A tryptophan lies at the heart of the binding site on the target, a DUF6378 domain-containing protein. Aromatic and aliphatic side chains surround it on a helical surface, with a lysine and an arginine to one side.

Target sequence: MDKNGILDKAKTIINGERQGTYGNAEDNFTSIAAFWSTYLNTSIDSTDVANMMILMKVARNSSGVYKDDNYIDICGYAALGGEIAANTTKKEDDINEE

Starting minibinder, 87 residues: GEEEYRRLLREYEEVSRKAGDTLLLFLAAGRILLSARAEGDEPLAEKARKAWVSKADIGEYYVEQMMELLGEIRKAAEELEEEAAAQ

A model of the two together, with the target as the first chain:
């Protein structure tokens, strides 16, 4: 699979119609971050969750067994994390302009 | 109904605790790996890398379960709201 194929699959996964069963990725990561923050007694936000998923995929790439899915998933989590971060910045700008 | 909603919440909380514990072990293994490589301790670095990969696999499994449970919880909550509105 070439680089365009990897990007195309990542785009399909994050925009796929199966997403209806998983709900909004931002809402999922926000819920996970909230519980982890309380349980681990430290500040964790939704972009931290996306970044942790990326790091876990990076670890799997070091195993010596290549799978396209690992890099496809990294692209998907990076896109989701970037969207969440952009939305957070937009919300902060709205608050400061009050 | 409400009994299933509460059961799903309990499952989510249990899996979330396991995921959090695994996240800490994953991060600890990564820190040990980096330190061992910086010191040239290749046997320790390889042990840490294997633990790092193992905790990554386990952590991903638990997070996937959390996301599935969140979807089920949302569906159960919607069904309860629909039942209340129909009364």
């Amino acid at each position: 699979m070439d680089k365009n194929g990897i990007l195309d699959k990542a785009k399909t996964i994050i925009n796929g119609e199966r997403q209806g069963t998983y709900g909004n990725a931002e809402d999922n990561f926000t819920s996970i971050a909230a519980f982890w923050s309380t349980y681990l007694n430290t500040s964790i936000d939704s972009t931290d969750v996306a970044n942790m998923m990326i790091l876990m995929k990076v670890a799997r790439n070091s195993s010596g067994v290549y799978k396209d899915d690992n890099y496809i998933d990294i692209c998907g989590y990076a896109a989701l994390g970037g969207e969440i971060a952009a939305n957070t910045t937009k919300k902060e700008d709205d608050i400061n302009e009050e | 109904g409400e009994e299933e909603y509460r059961r799903l919440l309990r499952e989510y909380e249990e899996v979330s605790r396991k995921a959090g514990d695994t996240l800490l072990l994953f991060l600890a293994a990564g820190r040990i790996l980096l330190s061992a490589r910086a010191e040239g301790d290749e046997p320790l670095a390889e042990k840490a890398r294997k633990a790092w990969v193992s905790k990554a696999d386990i952590g991903e499994y638990y997070v996937e379960q959390m996301m599935e449970l969140l979807g089920e919880i949302r569906k159960a909550a919607e069904e309860l709201e629909e039942e209340a509105a129909a009364q």

The binder's first helix lies across this tryptophan, Trp36, and the target's Phe35, Tyr39 and Leu40, while its second reaches the target's Lys57 and Arg60. All structures and outcomes here are computed predictions, untested by experiment. Each round mutates the best binder so far, called the reference, and is compared with it.

In round 1, incorporating M67N and E68F is predicted to leave affinity unaltered. On the binder's second helix, Met67 rests against target Asn28, whereas the shorter asparagine only grazes Asn28 and Ile32. Position 68 makes no steady contact in either form. The starting design remains the reference.

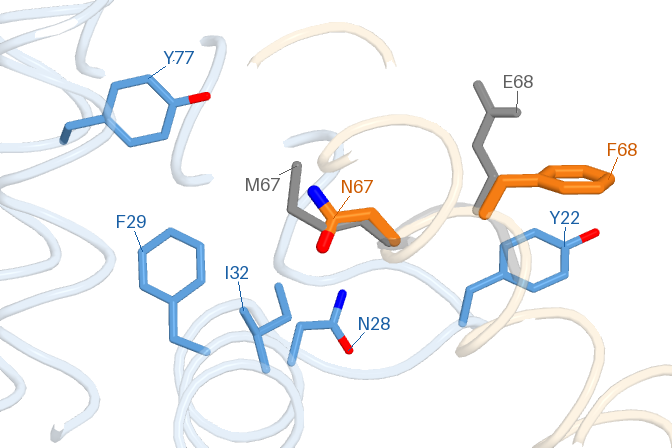
M67N and E68F near target Tyr22, Asn28 and Ile32, with old side chains in gray, new ones in orange and target residues in blue. These views use one predicted model apiece and draw its polar contacts as dashes; the discussion ignores those that don't recur across predictions.

Relative to the reference, G20A with L24V makes the modelled interaction stronger in round 2. In the first helix, Gly20 only skims target Trp36, Tyr39 and Leu40, but alanine settles against them, and Val24 preserves the contact with Leu40. Binder Ser16 also gains a hydrogen bond to Trp36. The added methyl plausibly fills a small hollow, although the mutations are not tested separately. Both are carried forward.

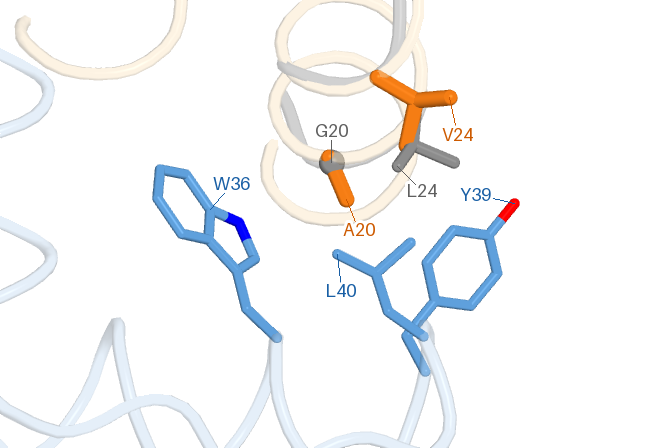
G20A and L24V beside target Trp36, Tyr39 and Leu40.

Round 3 alters the binder by A20I, and its predicted grip loosens. Isoleucine meets the same target residues as alanine, but neighbouring binder Ala19 loses contact with target Trp36. The branched side chain is probably too bulky for this space and shifts the helix, so alanine stays.

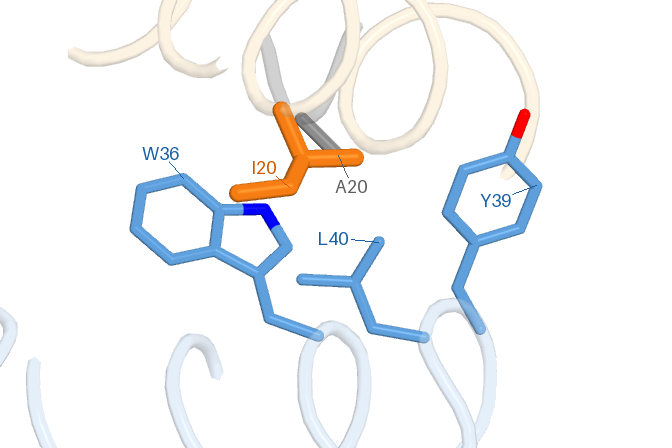
A20I beside target Trp36, Tyr39 and Leu40.

Round 4 tests S16G, and computed affinity improves. Binder Ser16, in the first helix, touches target Phe35 and hydrogen-bonds to Trp36, while glycine scarcely reaches either. Binder Met66 also loses contact with Trp36. These losses do not explain the gain, but S16G joins the reference.

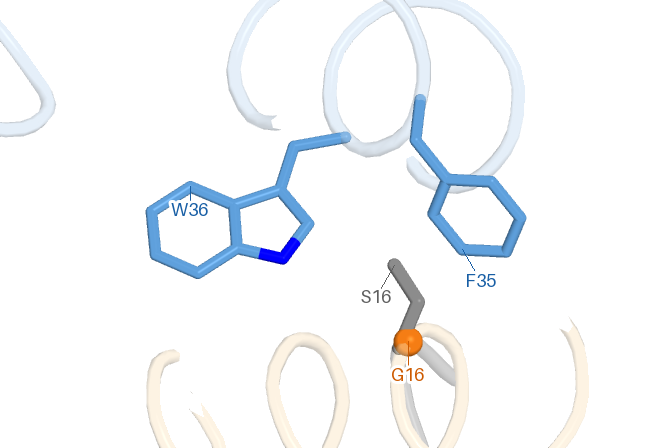
S16G beside target Phe35 and Trp36.

All told, the R49K variant of round 5 is expected to bind no differently. Lysine reproduces the arginine's hydrogen bond from the second helix to the backbone of target Ser62 and also leans against that residue. Either long, basic donor appears to serve, and the reference keeps Arg49.

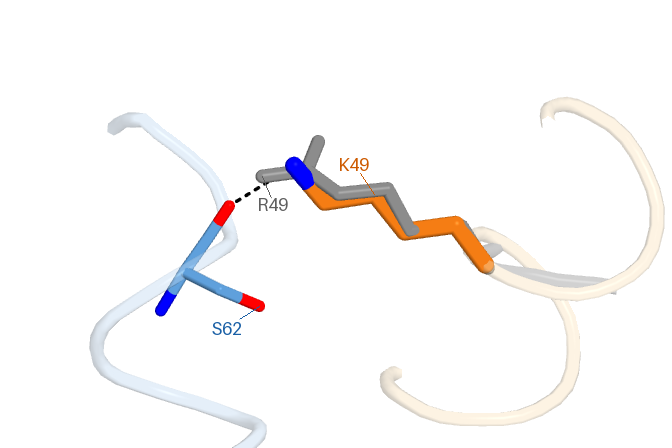
R49K beside target Ser62.

Incorporating A20L and R49L in round 6 is predicted to reduce affinity sharply. Binder Leu20 still meets target Trp36, Tyr39 and Leu40, but binder Ala19, Asp21 and Leu23 each lose packing, which suggests crowding like that proposed for isoleucine. The leucine side chain at 49 cannot hydrogen-bond to target Ser62. Either mutation may contribute, and neither is kept.

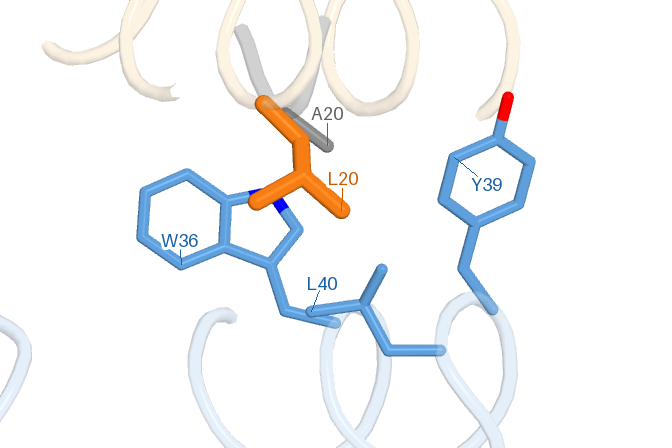
A20L beside target Trp36, Tyr39 and Leu40.

Relative to the reference, E39Y with I58K makes the modelled interaction neither stronger nor weaker in round 7. These binder positions, on the first and second helix respectively, have no lasting contact with the target before or after mutation. The reference is unchanged.

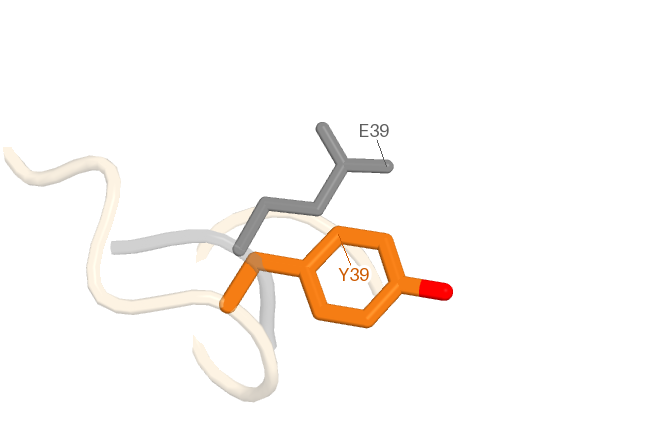
E39Y on the binder, with no target residue close enough to be drawn.

In round 8 the binder is altered by D21K and A56D, and its predicted hold loosens greatly. Lys21 stays against target Tyr39 but lacks the aspartate's hydrogen bond. Asp56 adds a salt bridge and a backbone hydrogen bond with target Arg60, yet binder Asp57 no longer lies against that arginine, and binder Arg49 loses its bond to target Ser62. A new charge pair may cost more than it gains when it disturbs its neighbours, though the two mutations cannot be separated. Both are discarded.

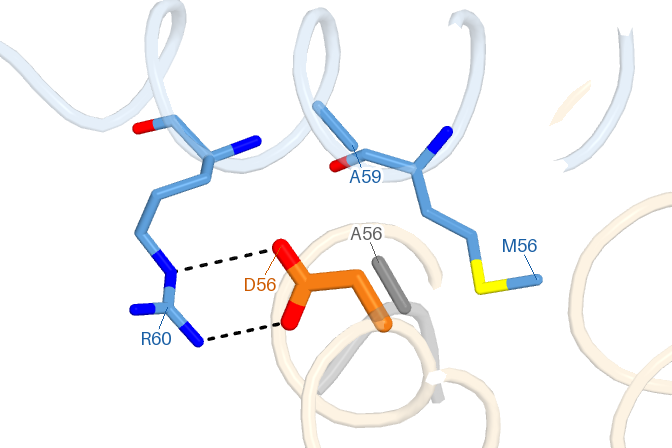
A56D beside target Met56, Ala59 and Arg60.

Round 9 introduces R17V and L23I, and computed affinity is maintained. In the first helix, Val17 touches target Phe35 and Tyr39 as arginine does, suggesting that this contact needs no charge. Ile23 retains target Trp36 and Met52 and adds Met56, while binder Ala19 and Ala20 slip off Trp36. The pair is not adopted.

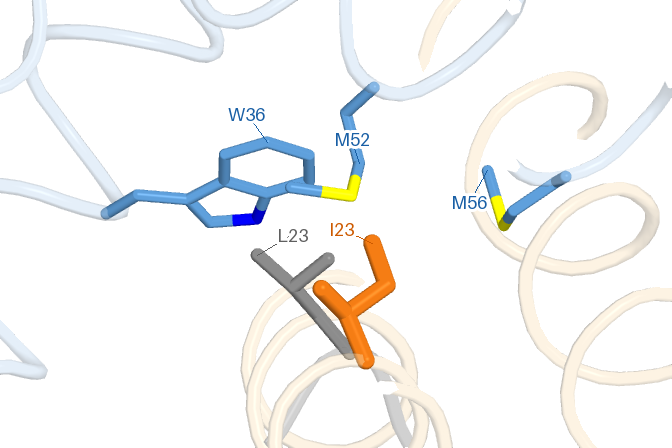
L23I beside target Trp36, Met52 and Met56.

Overall, the Y12V and E60Y variant of round 10 is expected to bind more weakly. Binder position 12 exchanges a hydrogen bond to the backbone of target Ser31 for contact with Phe35. In the second helix, replacing Glu60 removes salt bridges to target Lys57 and Arg60, although tyrosine lies against the target's Met53, Lys57 and Tyr77 and hydrogen-bonds to Asp73 and Tyr77. The lost polar contacts at either position could be responsible, and the reference stands.

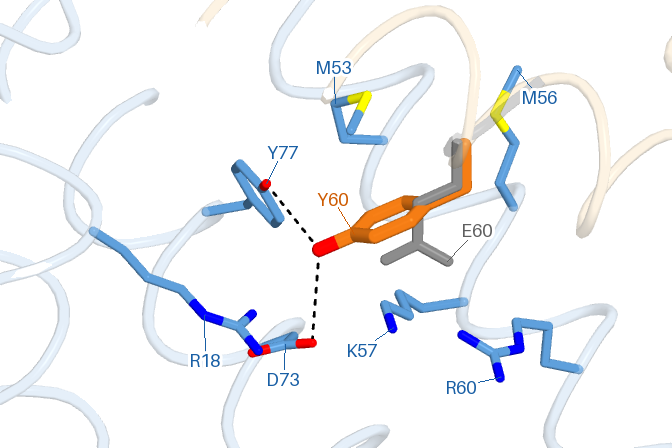
E60Y among target Met53, Lys57, Arg60, Asp73 and Tyr77.

Incorporating E60W and M66V in round 11 is not predicted to alter affinity. Tryptophan also forfeits the salt bridges, but it removes a negative charge near target Asp73 and spreads over the target's Met53, Met56, Lys57, Asp73 and Tyr77, which may compensate. Binder Val66 keeps target Ile32 but falls short of Phe35. Neither mutation is retained.

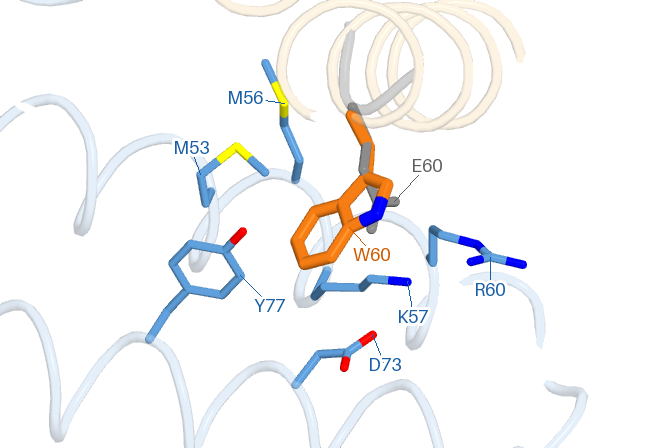
E60W among target Met53, Met56, Lys57, Arg60, Asp73 and Tyr77.

Compared with the reference, M66Y makes the modelled interaction weaker in round 12. Tyrosine contacts target Ile32 and Phe35 from the second helix, as methionine does, but binder Glu13 parts from Phe35 and binder Ala19 from target Trp36. The rigid ring probably fits less well than a flexible or smaller side chain, and Met66 stays.

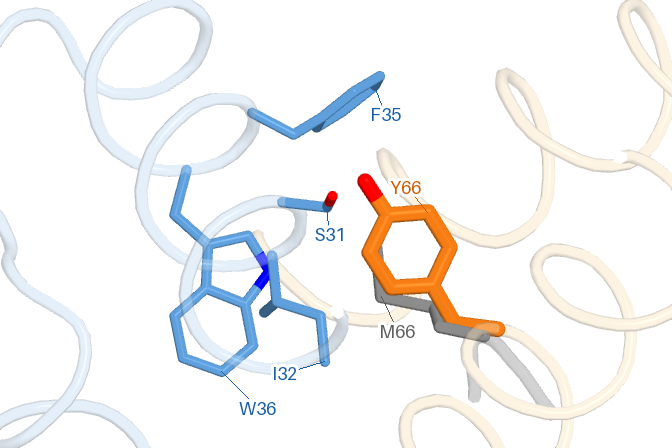
M66Y beside target Ser31, Ile32, Phe35 and Trp36.

Round 13 alters the binder by A19L and E60W, and its predicted grip is much looser. The complex cannot be modelled reliably, so no new contacts can be assigned. Because E60W is tolerated alongside M66V, suspicion falls on the larger side chain at binder position 19, where alanine sits directly against target Trp36. Both mutations are dropped.

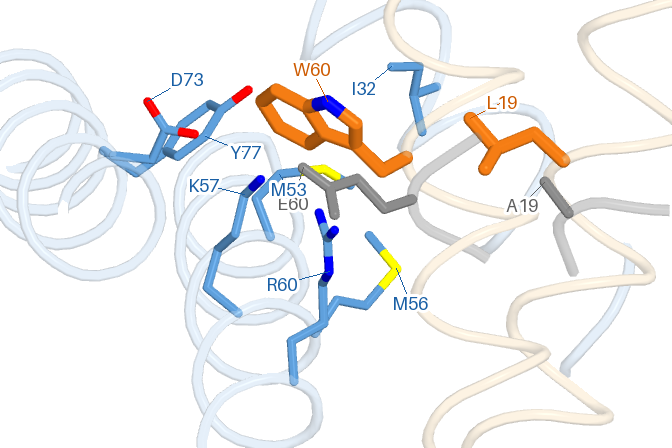
E60W and A19L with target Ile32, Met53, Met56, Lys57 and Arg60.

Round 14 tests F26K, and computed affinity worsens severely. Phe26, on the binder's first helix, covers a hydrophobic patch formed by target Leu55, Met56 and Ala59, of which lysine reaches only Met56. Binder Leu23 and Val24 also lose their respective contacts with target Trp36 and Leu40. The patch appears to need nonpolar cover that a charged side chain cannot give, so Phe26 remains.

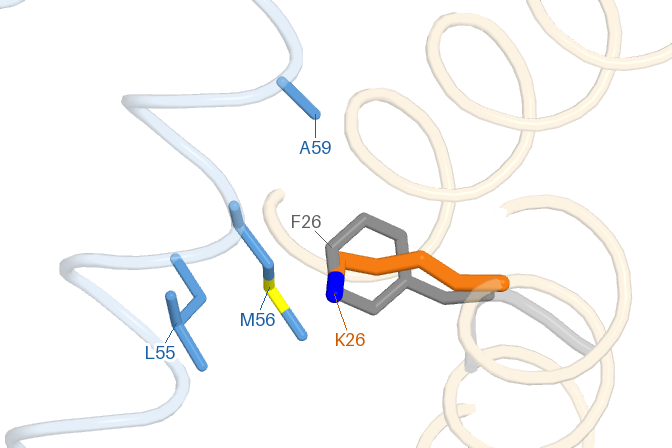
F26K beside target Leu55, Met56 and Ala59.

All told, the E13W and V63N variant of round 15 is expected to bind much like the reference. Binder Trp13 meets target Phe35 just as glutamate does. In the second helix, Asn63 keeps target Met53 but loses Trp36, from which binder Ala19 and Ala20 also withdraw. These losses carry no evident net cost, and the variant is set aside.

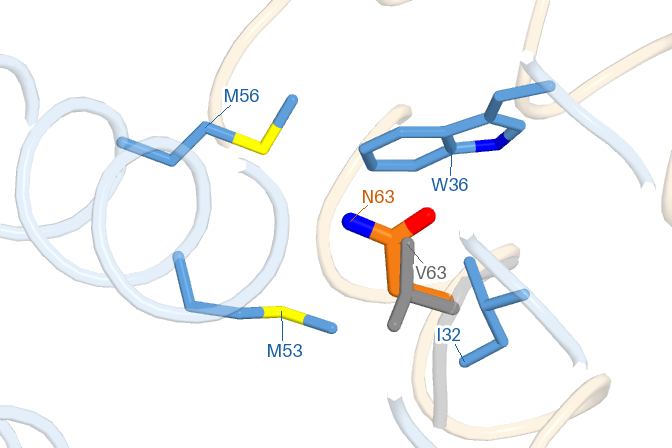
V63N beside target Ile32, Trp36, Met53 and Met56.

Incorporating A19S and A77K in round 16 is predicted to boost affinity. Binder Ser19 replaces alanine's nonpolar contact with a hydrogen bond to target Trp36, adding little bulk. Binder Met67 gains contact with target Tyr22, while binder Ala20 loses Trp36. Position 77, on the second helix, makes no steady contact either way, so serine is the likelier cause, although it is not tested alone. Both mutations enter the reference.

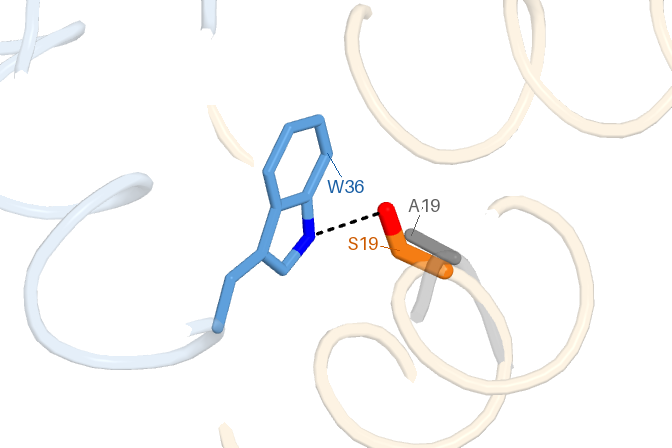
A19S beside target Trp36.

Relative to this reference, E13V with E78K leaves the modelled interaction about as strong in round 17. Binder Val13 preserves the contact with target Phe35, as tryptophan does in round 15, and position 78 has no stable partner on the target with either charge. Neither is carried forward.

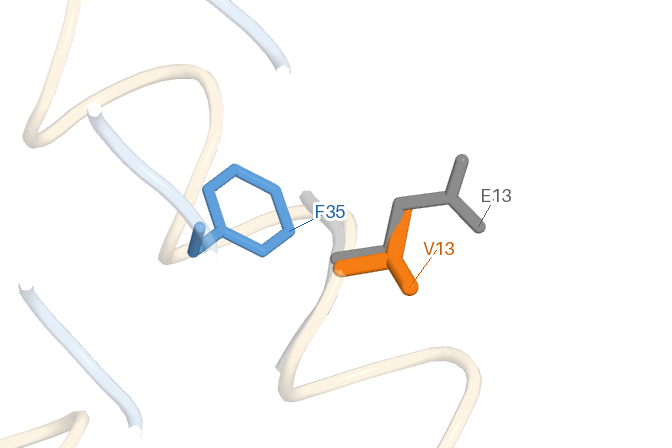
E13V beside target Phe35.

In round 18 the binder is altered by R17I and S19F, and its predicted hold weakens greatly. Ile17 keeps target Tyr39 but loses Phe35, and Phe19 trades serine's hydrogen bond for nonpolar contact with target Trp36 and Met56. Binder Ala20 and Val24 both lift away from target Leu40. Together with round 13, this suggests that bulk at position 19 displaces the helix, though R17I may contribute. The pair is rejected.

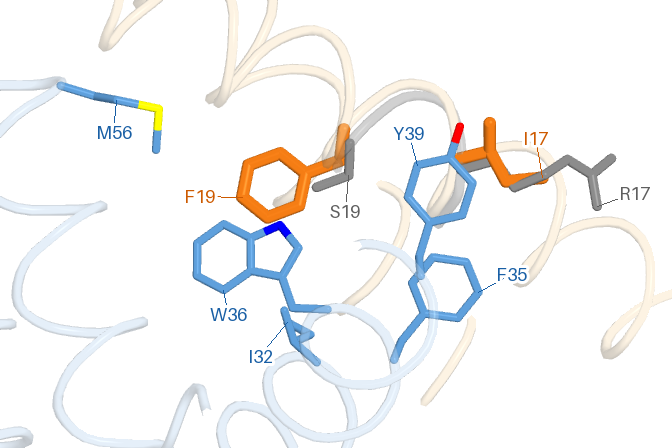
R17I and S19F beside target Phe35, Trp36, Tyr39 and Met56.

The best design overall comes from round 16 and carries S16G, A19S, G20A, L24V and A77K. Its interface is modelled with confidence, and it is predicted to bind far better than the starting design.

Final sequence: GEEEYRRLLREYEEVGRKSADTLVLFLAAGRILLSARAEGDEPLAEKARKAWVSKADIGEYYVEQMMELLGEIRKAKEELEEEAAAQ

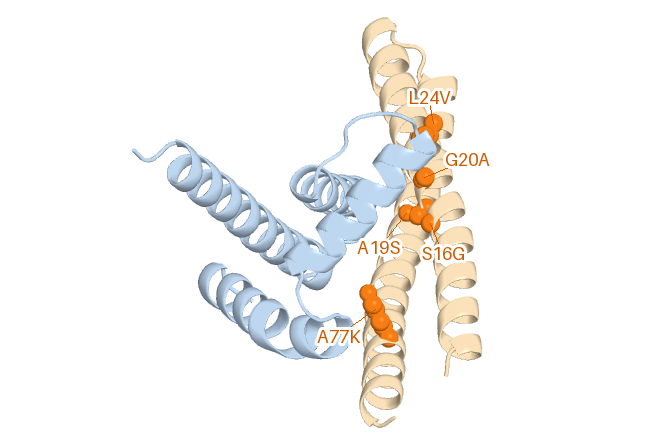
The final complex, with the target in pale blue, the binder in pale orange and side chains that differ from the start as orange spheres.

For this target, the predictions favor small side chains where the binder's first helix crosses Trp36: glycine at 16, a hydrogen-bonding serine at 19 and alanine at 20. Farther along, they favor hydrophobic cover, with binder Leu23 against target Trp36 and Met52, Val24 against Leu40, and especially Phe26 over Leu55, Met56 and Ala59. The best design also retains hydrogen bonds from binder Asp21 to target Tyr39 and from binder Arg49, for which lysine can substitute, to target Ser62. Binder Asp57 and Glu60 pair with the target's basic Lys57 and Arg60 patch, although tryptophan at binder position 60 is tolerated in one combination, and position 13 accepts varied side chains.

The predictions disfavor large residues at binder positions 19 and 20, lysine at 26, tyrosine in place of the flexible Met66, and the combinations D21K with A56D and Y12V with E60Y. On this surface they reward a close fit around the tryptophan more than added bulk.